The surface this nanobody covers on its target, a bacterial transposase IS200-like domain-containing protein, is built from helices, neighbouring loops and a few strand residues, and it mixes arginines with nonpolar side chains. All structures and binding effects here are model predictions, and experiments might show something different.

The target sequence: MVRFRRNLVPGGTYFFTVTLRDRRSRRLTEHIDLLRTSFREVRAAHPFDILAAVVLPEHLHIVLTLPENDADYSGRWKAIKGGFSRALVKSGVPLQKDRRGEYRFWRRRFWEHTIRDEADLETHVNYVHYNPVKHGWVTRVADWPYSSFHRYVRLGWANEEWAADPGEFKDQAFGEPDDP

The starting binder: EVQLVESGGGVVQPGRSLRLSCAASGFTLRVYAMHWVRQAPGKGLEWIGNIDDGGFIFYNPSLKSLVTISRDDSTNTLYLQMNSLRAEDTAIYYCARDESDIFFPFGGRYYLDSWGKGTLVTVSS

Co-folded model of the target and the binder:
């Protein structure tokens, strides 16, 4: 069981699913260092807190909180996506641009859910950490390296042997093809 | 260029308190986890604690009651408050930037990629 002590504070808390156009890609995990840099650069210029995150080879899930009276998650995602795509091109990965001059790499839209209360937060954090097991990359949550789960364990917020109850997620959408 | 400059060291009497500063330049301090580490004469490095990009603080359990870590994002500065200093607290005190974050794979291991030159604290009557 994952325990939280965080109350929802002023400024929105959101869950996102952000996905590459090519679902067979492994670019997010192959270039995790470039993704990390893009997040850090955007967070320095446009602050937000990351409560939980997981990166799979072709999509990511994240729970984040924006500053008080700031709702511009779209601008932040545009900057993060753009920063990563430009870094890939600079590193030698060929990406093509569309007619608007944007790289054809990310899906155009992302999934968003505004976190409503502590139970909703817990469900989404659990989904984030469970996701690599859901997708069959690993059999244990602790075995996926690109996850905030390890930080939760270090802080004593989660047990290393924690396993999700998949029934917790059956009645809710998380921005994936198998949504109800 | 990434730089970390510690200050506030010096000679201090036992029982006194001291606040050390670490001025960061070339990067935004709040988007990294930041650590304090010390080295007593003739000893190895001793980890004091860290503060992460969300403000969560984790201390070496043996020092937890004696130290407080904080940061000021507006001045890009990290602090270490030390209380009730004893002779064994004589050391060079370093701040260090941690390259790891929630995306870092190795079981949440720390990866201290940039260090200051340190500031000497001498606790002596």
């Amino acid at each position: 069981m994952v325990r939280f002590r965080r109350n929802l504070v002023p400024g929105g808390t959101y869950f996102f699913t952000v996905t590459l156009r090519d679902r067979r890609s492994r670019r997010l995990t192959e270039h995790i260092d470039l993704l990390r840099t893009s997040f850090r650069e955007v967070r320095a210029a446009h602050p937000f807190d990351i409560l939980a995150a997981v990166v799979l080879p072709e999509h990511l899930h994240i729970v984040l909180t924006l500053p008080e009276n700031d709702a511009d998650y779209s601008g932040r995602w545009k900057a993060i996506k753009g920063g990563f795509s430009r870094a890939l091109v600079k590193s030698g990965v060929p990406l093509q641009k569309d007619r608007r001059g944007e790289y054809r790499f990310w899906r155009r839209r992302f999934w968003e859910h505004t976190i409503r209360d502590e139970a909703d937060l817990e469900t989404h954090v659990n989904y984030v950490h469970y996701n690599p097991v859901k997708h069959g990359w690993v059999t244990r949550v602790a075995d996926w390296p690109y996850s905030s789960f390890h930080r939760y364990v270090r802080l004593g917020w989660a047990n290393e042997e924690w396993a999700a109850d998949p029934g917790e997620f059956k009645d809710q959408a998380f921005g994936e093809p198998d949504d109800p | 260029e990434v730089q970390l400059v510690e200050s506030g060291g010096g000679v201090v009497q036992p029982g006194r308190s001291l606040r050390l500063s670490c001025a960061a330049s070339g990067f935004t301090l709040r988007v990294y986890a930041m650590h304090w580490v010390r080295q007593a004469p003739g000893k190895g490095l001793e980890w004091i604690g860290n503060i992460d990009d969300g403000g969560f603080i984790f201390y070496n359990p043996s020092l937890k009651s004696l130290v407080t870590i904080s940061r000021d994002d507006s001045t890009n500065t990290l602090y270490l408050q030390m209380n009730s200093l004893r002779a064994e607290d004589t050391a060079i005190y370093y701040c260090a930037r941690d390259e790891s974050d929630i995306f870092f794979p190795f079981g949440g291991r720390y990866y201290l990629d940039s260090w200051g030159k340190g500031t000497l604290v001498t606790v002596s009557s």

Residues are numbered sequentially along each chain, without an antibody numbering scheme. Each step mutates the current lead, the best binder design so far, and is judged against it.

## Step 1: Val31 and Pro105

With tyrosine in place of Val31 and aspartate in place of Pro105, predicted affinity is sharply down. In CDR1, Val31 rests against target Arg40, Arg43 and Ala44, with a backbone hydrogen bond to Arg40, while Pro105 in CDR3 only grazes the target. The variant has no reliable bound structure. Tyrosine may be too large for the site, though either mutation could be responsible.

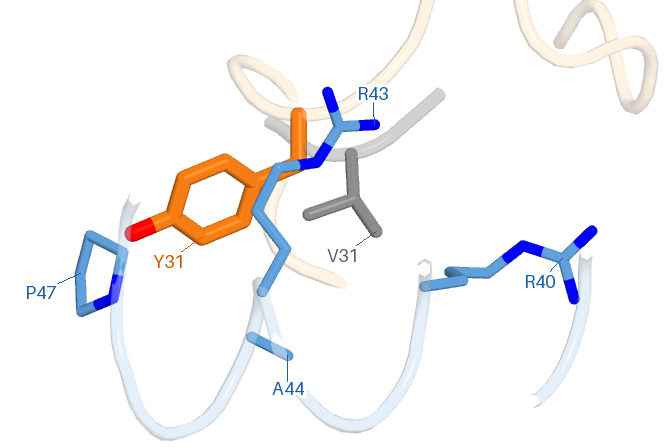
Tyrosine in place of Val31 beside target Arg40, Arg43 and Ala44, with the old side chain gray, the new one orange and target residues blue. Each close-up shows one of several predicted models, with close polar atoms joined by dashes; the text goes by what most predictions agree on, which may be fewer bonds.

## Step 2: Arg30 and Gly54

Consider leucine in place of Arg30 and valine in place of Gly54, which together tend to worsen predicted binding greatly. Arg30 in CDR1 hydrogen-bonds to the backbone of target Ala44 and lies against Pro47; Gly54 in CDR2 skims target Arg151. No convincing complex emerges. Leucine's side chain cannot hydrogen-bond, and valine may crowd CDR2, but these effects are not separated.

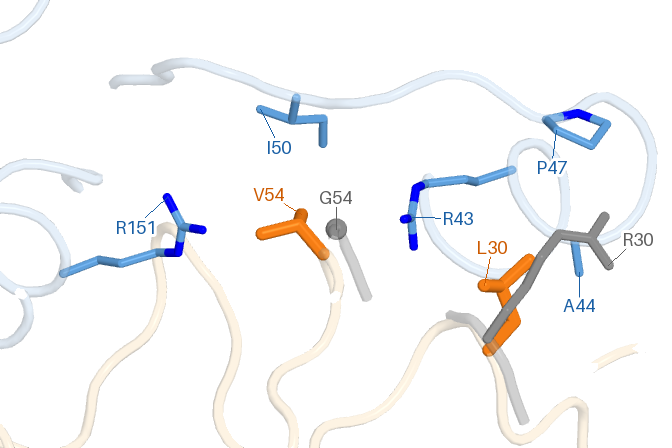
Leucine in place of Arg30 and valine in place of Gly54, with target Ala44, Pro47 and Arg151.

## Step 3: Asp101 and Pro105

It would seem that glycine in place of Asp101, with asparagine in place of Pro105, leaves predicted affinity higher. Gly101 gives up salt bridges to target Arg36 and Arg40, and Asn105 remains peripheral. Binder Asp53 also loses its bridge to target Arg43, but binder Phe104 now settles against target Ile32, Arg36 and Phe39. A reshaped CDR3 may bury enough nonpolar surface to repay the lost ion pairs. Both mutations are carried forward.

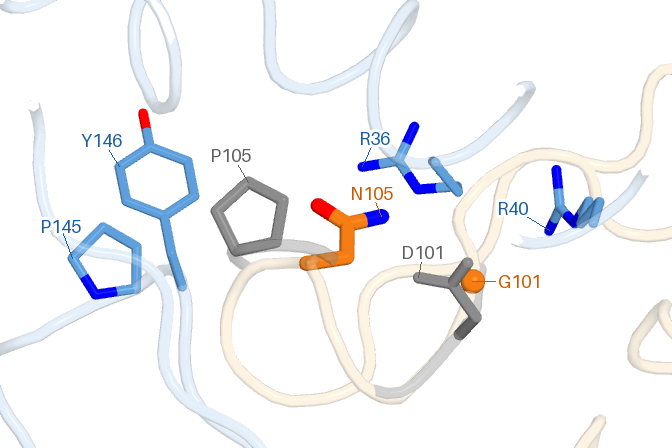
Glycine in place of Asp101 and asparagine in place of Pro105, with target Arg36, Arg40 and Pro145.

## Step 4: Asn50

With tyrosine in place of Asn50, predicted affinity is essentially flat. This CDR2 asparagine makes no lasting contact, and the larger ring only brushes target Arg154, probably too lightly to matter. The current lead stands.

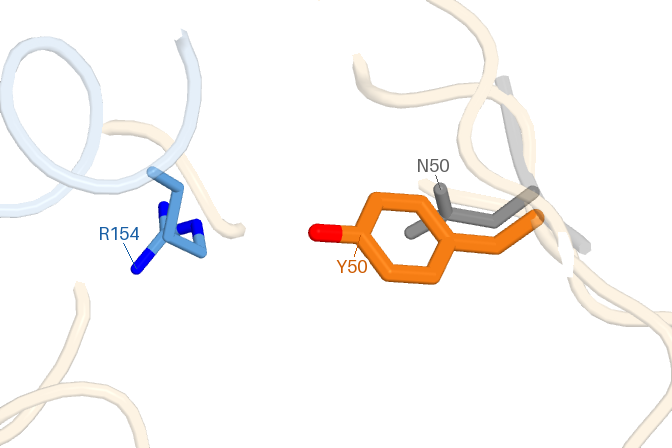
Tyrosine in place of Asn50, with target Arg154.

## Step 5: Val31 and Glu99

Consider aspartate in place of Val31 and tyrosine in place of Glu99, a pair that tends to weaken modelled binding severely. Both original residues hold target Arg40 through backbone hydrogen bonds; Val31 adds packing, and Glu99 in CDR3 a salt bridge. The variant cannot be placed with confidence. Aspartate may suit valine's close-packed site poorly despite the nearby positive charge, although its effect is not isolated.

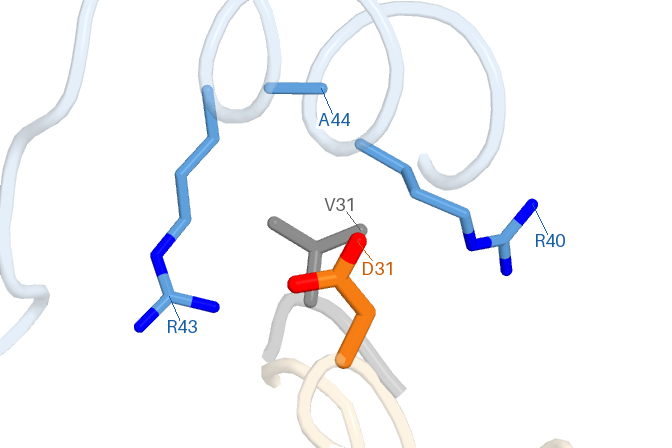
Aspartate in place of Val31, with target Arg40, Arg43 and Ala44.

## Step 6: Asn50 and Asp52

It would seem that aspartate in place of Asn50, with glutamate in place of Asp52, leaves computed affinity about where it was. Both new CDR2 acids form salt bridges to target Arg154, and Glu52 preserves the bridge to Arg151. Elsewhere, binder Asp53 regains its bridge to target Arg43, while binder Phe104 leaves target Phe39. The extra ion pairs may only just repay the cost of shedding water. Neither mutation is kept.

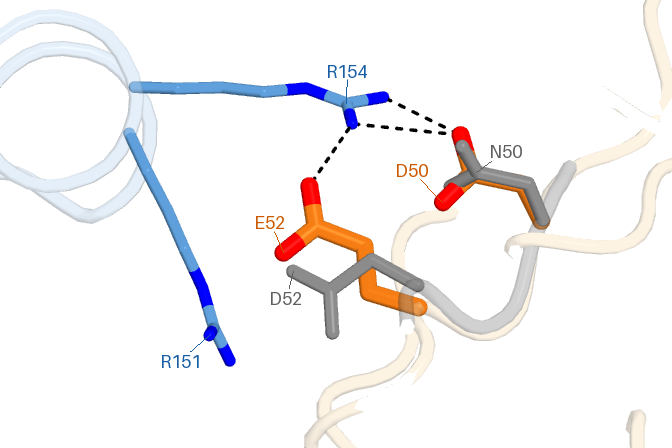
Aspartate in place of Asn50 and glutamate in place of Asp52, with target Arg151 and Arg154.

## Step 7: Glu99 and Ser100

With tryptophan in place of Glu99 and glutamine in place of Ser100, predicted affinity stays roughly level. Trp99 forfeits the salt bridge to target Arg40 but leans on target Asp33, and both new residues hydrogen-bond to Arg40 through their backbones. This stretch of CDR3 appears to depend more on its main chain than on its charge. The current lead is unchanged.

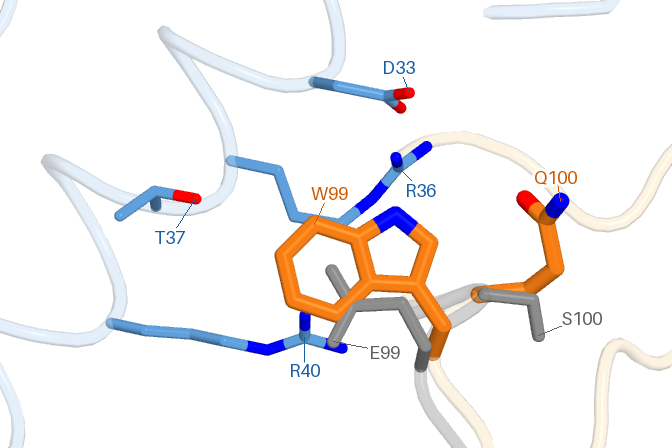
Tryptophan in place of Glu99 and glutamine in place of Ser100, with target Asp33, Arg36 and Arg40.

## Step 8: Val31 and Asp53

Consider glycine in place of Val31 and glutamine in place of Asp53, which tend to make predicted binding far worse. Glycine removes the side chain that fits against target Arg40, Arg43 and Ala44. Glutamine removes the charge of Asp53, a CDR2 residue whose backbone hydrogen-bonds to target Arg43. Either loss might explain why no dependable binding mode is found.

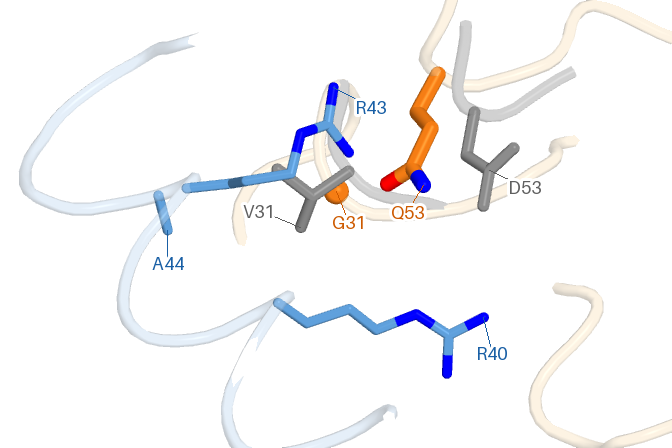
Glycine in place of Val31 and glutamine in place of Asp53, overlaid on the earlier design's pose, with target Arg40, Arg43 and Ala44.

## Step 9: Asp53 and Glu99

It would seem that glycine in place of Asp53, with tyrosine in place of Glu99, leaves expected affinity much lower. The binder loses acids near target Arg43 and Arg40, and its placement becomes uncertain. Since position 99 accepts tryptophan in step 7, suspicion falls more on the loss of Asp53, though tyrosine is not cleared.

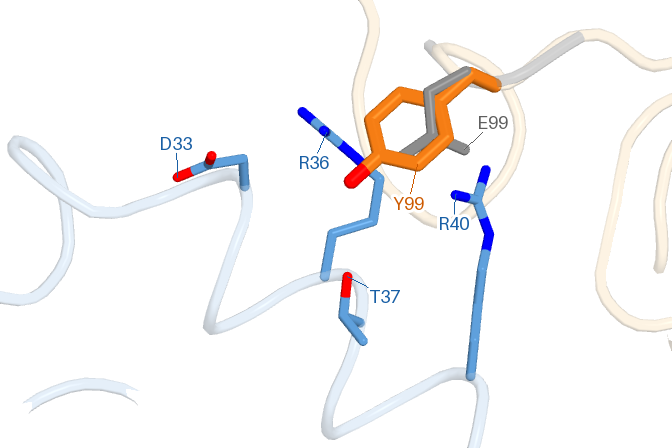
Tyrosine in place of Glu99, overlaid on the earlier design's pose, with target Asp33, Arg36 and Arg40.

## Step 10: Ala33

With glycine in place of Ala33, predicted affinity is up. Neither residue makes steady contact with the target from this CDR1 position, so the contacts do not explain the gain. Removing a methyl group might let the neighbouring loops settle more easily. Gly33 joins the current lead.

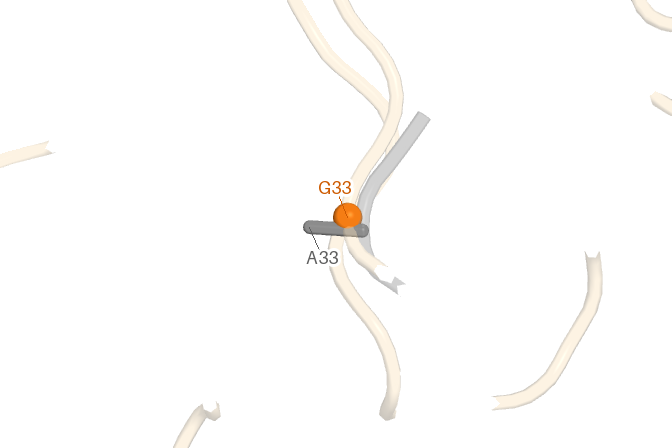
Glycine in place of Ala33, with no target residue close enough to draw.

## Step 11: Phe58 and Phe103

Consider lysine in place of Phe58 and leucine in place of Phe103, which tend to leave predicted binding alone. In CDR2, Lys58 trades packing against target Arg154 and Leu155 for a hydrogen bond to the Arg154 backbone. In CDR3, Phe103 lies along target Ile50 to Ala53 and Ser148, whereas leucine meets Phe39, Ile50 and Ala53. This nonpolar patch seems able to accept an aliphatic side chain too. The pair is not adopted.

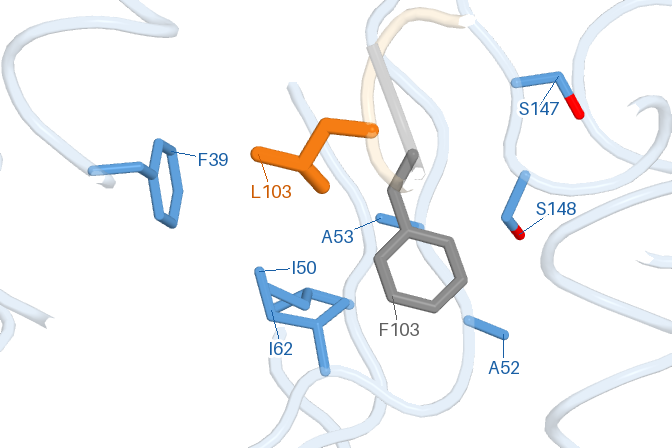
Leucine in place of Phe103, with target Phe39, Ile50, Ala53 and Ser148.

## Step 12: Phe56 and Asn105

It would seem that tryptophan in place of both Phe56 and Asn105 leaves modelled affinity lower. Trp56 in CDR2 keeps contact with target Leu155 and Trp157 and adds Arg6 and Arg151, while Trp105 presses on target His150 and Arg154. However, binder Phe103 loses target Ser148, and binder Phe104 loses target Phe39 and a backbone hydrogen bond to Arg36. The added bulk may unseat CDR3, and the pair is dropped.

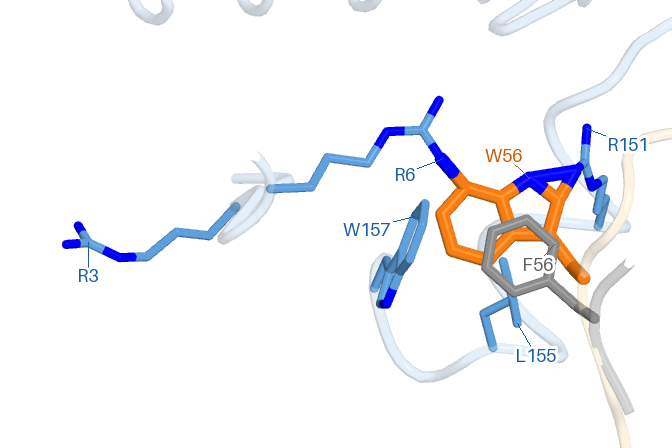
Tryptophan in place of Phe56, with target Arg6, Arg151, Leu155 and Trp157.

## Step 13: Asp53

With glutamine in place of Asp53 as the only mutation, predicted affinity is steeply down. No credible complex remains, so this change could by itself account for step 8. Asp53's backbone hydrogen bond to target Arg43 does not explain the loss, since glutamine could make it too. More plausibly, a short, negative side chain is needed near target Arg43 and Arg151, which also fits the result with glycine.

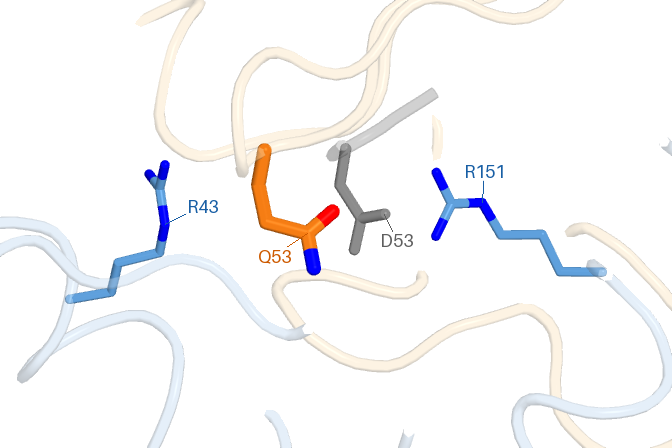
Glutamine in place of Asp53, with target Arg43 and Arg151.

## Step 14: Phe58 and Gly107

Consider methionine in place of Phe58 and serine in place of Gly107, which tend to change computed binding little. Methionine covers target Arg154 and Leu155 as the ring does, and Ser107 in CDR3 merely skims target His150. Binder Phe103 and Phe104 shed the same contacts as in step 12, so those losses alone are unlikely to explain that decline. The current lead is retained.

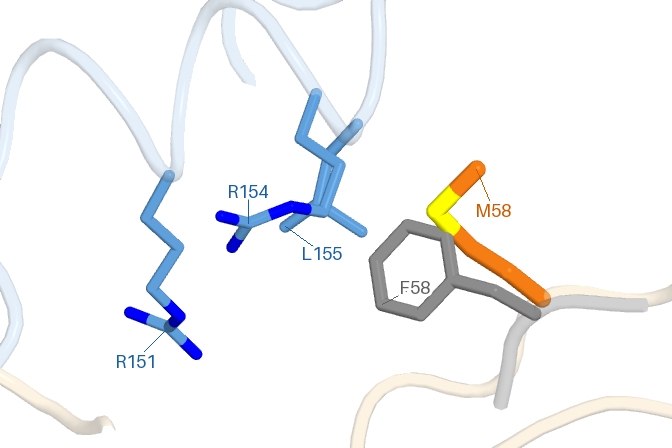
Methionine in place of Phe58, with target Arg151, Arg154 and Leu155.

## Step 15: Phe104 and Phe106

It would seem that tyrosine in place of Phe104, with asparagine in place of Phe106, leaves predicted affinity higher. Phe104 sits against target Ile32, Arg36, Phe39 and Val55, whereas Tyr104 only grazes Arg36, Pro145 and Tyr146. Position 106 stays marginal.

The benefit may come from rearrangement, as binder Phe103 now covers the vacated patch. Binder Asp53 gains a salt bridge to target Arg151, Asp98 a backbone hydrogen bond to target Arg40, and Ile102 contact with target Ser148, although Gly108 loses its bond to target Arg154. Both mutations are carried forward, and neither can be credited alone.

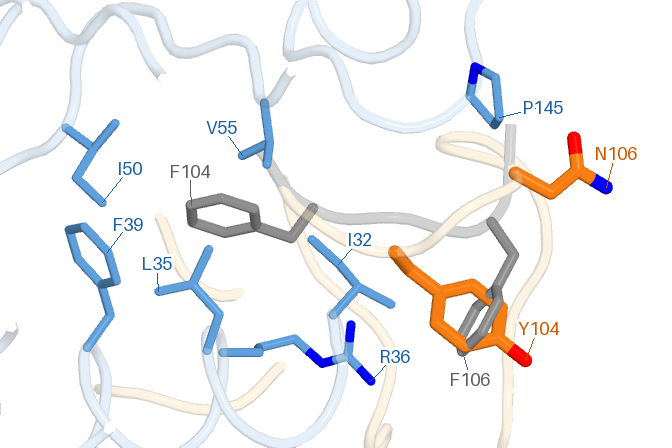
Tyrosine in place of Phe104 and asparagine in place of Phe106, with target Ile32, Arg36, Phe39, Val55 and Pro145.

## Step 16: Tyr32 and Asp52

With glutamate in place of Tyr32 and lysine in place of Asp52, expected affinity is far down. Tyr32 in CDR1 lies against target Arg40, and Asp52 pairs with target Arg151. The variant finds no well-defined position on the target. Repulsion between lysine and arginine is a likely cause, though losing the ring may also count.

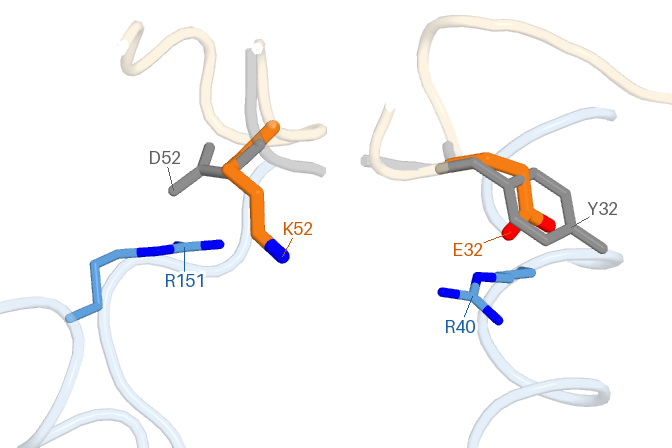
Glutamate in place of Tyr32 and lysine in place of Asp52, overlaid on the earlier design's pose, with target Arg40 and Arg151.

## Step 17: Glu99

Consider glutamine in place of Glu99, which tends to leave predicted binding much as it is. Salt bridges to target Arg36 and Arg40 give way to a hydrogen bond to Arg40, and binder Asp98 loses its bond to that arginine. Gln99 keeps backbone hydrogen bonds to both arginines, again suggesting that charge is dispensable here. The mutation is not kept.

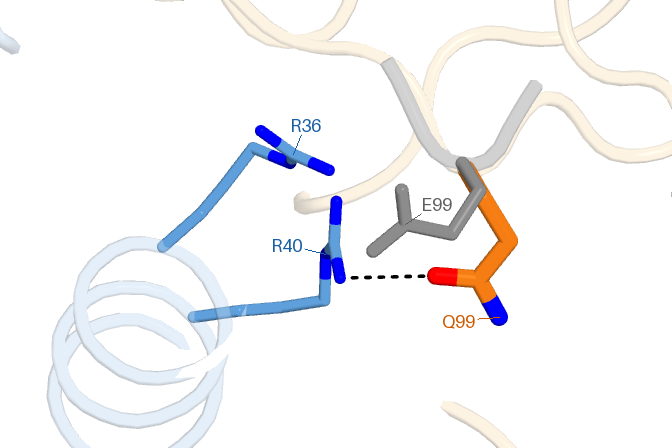
Glutamine in place of Glu99, with target Arg36 and Arg40.

## The resulting design

The best design is that of step 15, which carries Gly33, Gly101, Tyr104, Asn105 and Asn106. It is predicted to bind far better than the starting nanobody, and its interface is modelled with confidence.

Its sequence: EVQLVESGGGVVQPGRSLRLSCAASGFTLRVYGMHWVRQAPGKGLEWIGNIDDGGFIFYNPSLKSLVTISRDDSTNTLYLQMNSLRAEDTAIYYCARDESGIFYNNGGRYYLDSWGKGTLVTVSS

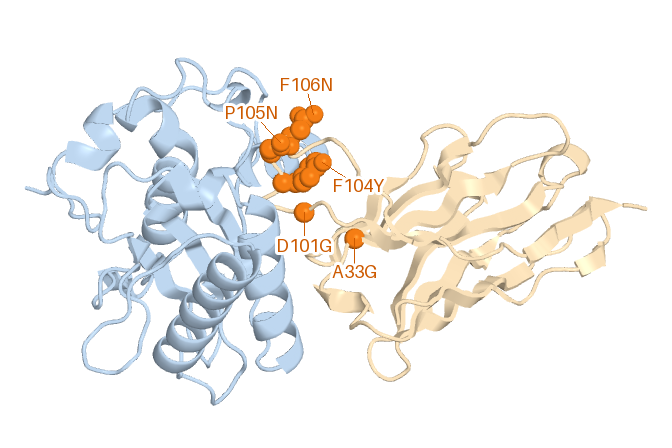
The whole final complex, target pale blue and binder pale orange, with side chains that differ from the start as orange spheres.

## What this target wants

The predictions favor a binder that meets the target's arginines with a few well-placed acids. The clearest case is binder Asp53, near target Arg43 and Arg151, supported by aspartate or glutamate at position 52. Around target Arg40, they favor compact Val31, aromatic Tyr32 and backbone hydrogen bonds from binder residues 98 to 100, although positions 31, 32 and 52 are tested only in paired mutations.

The nonpolar surfaces call for hydrophobic partners: binder Ile102 on target Ile50, binder Phe103 on target Ile32, Phe39, Ala53 and Val55, and binder Phe56 and Phe58 around target Leu155. Leucine at 103 and methionine or lysine at 58 appear tolerable in the combinations tried. Around these contacts, the favored binder has glycine at 33 and 101 and more polar residues at 104 to 106.

The predictions argue against removing the charge of binder Asp53, and against the paired mutations that replace Val31, put lysine at 52, exchange Arg30 and Gly54 for hydrophobic residues, or add tryptophans at 56 and 105. Extra salt bridges and larger side chains do not by themselves ensure better predicted binding.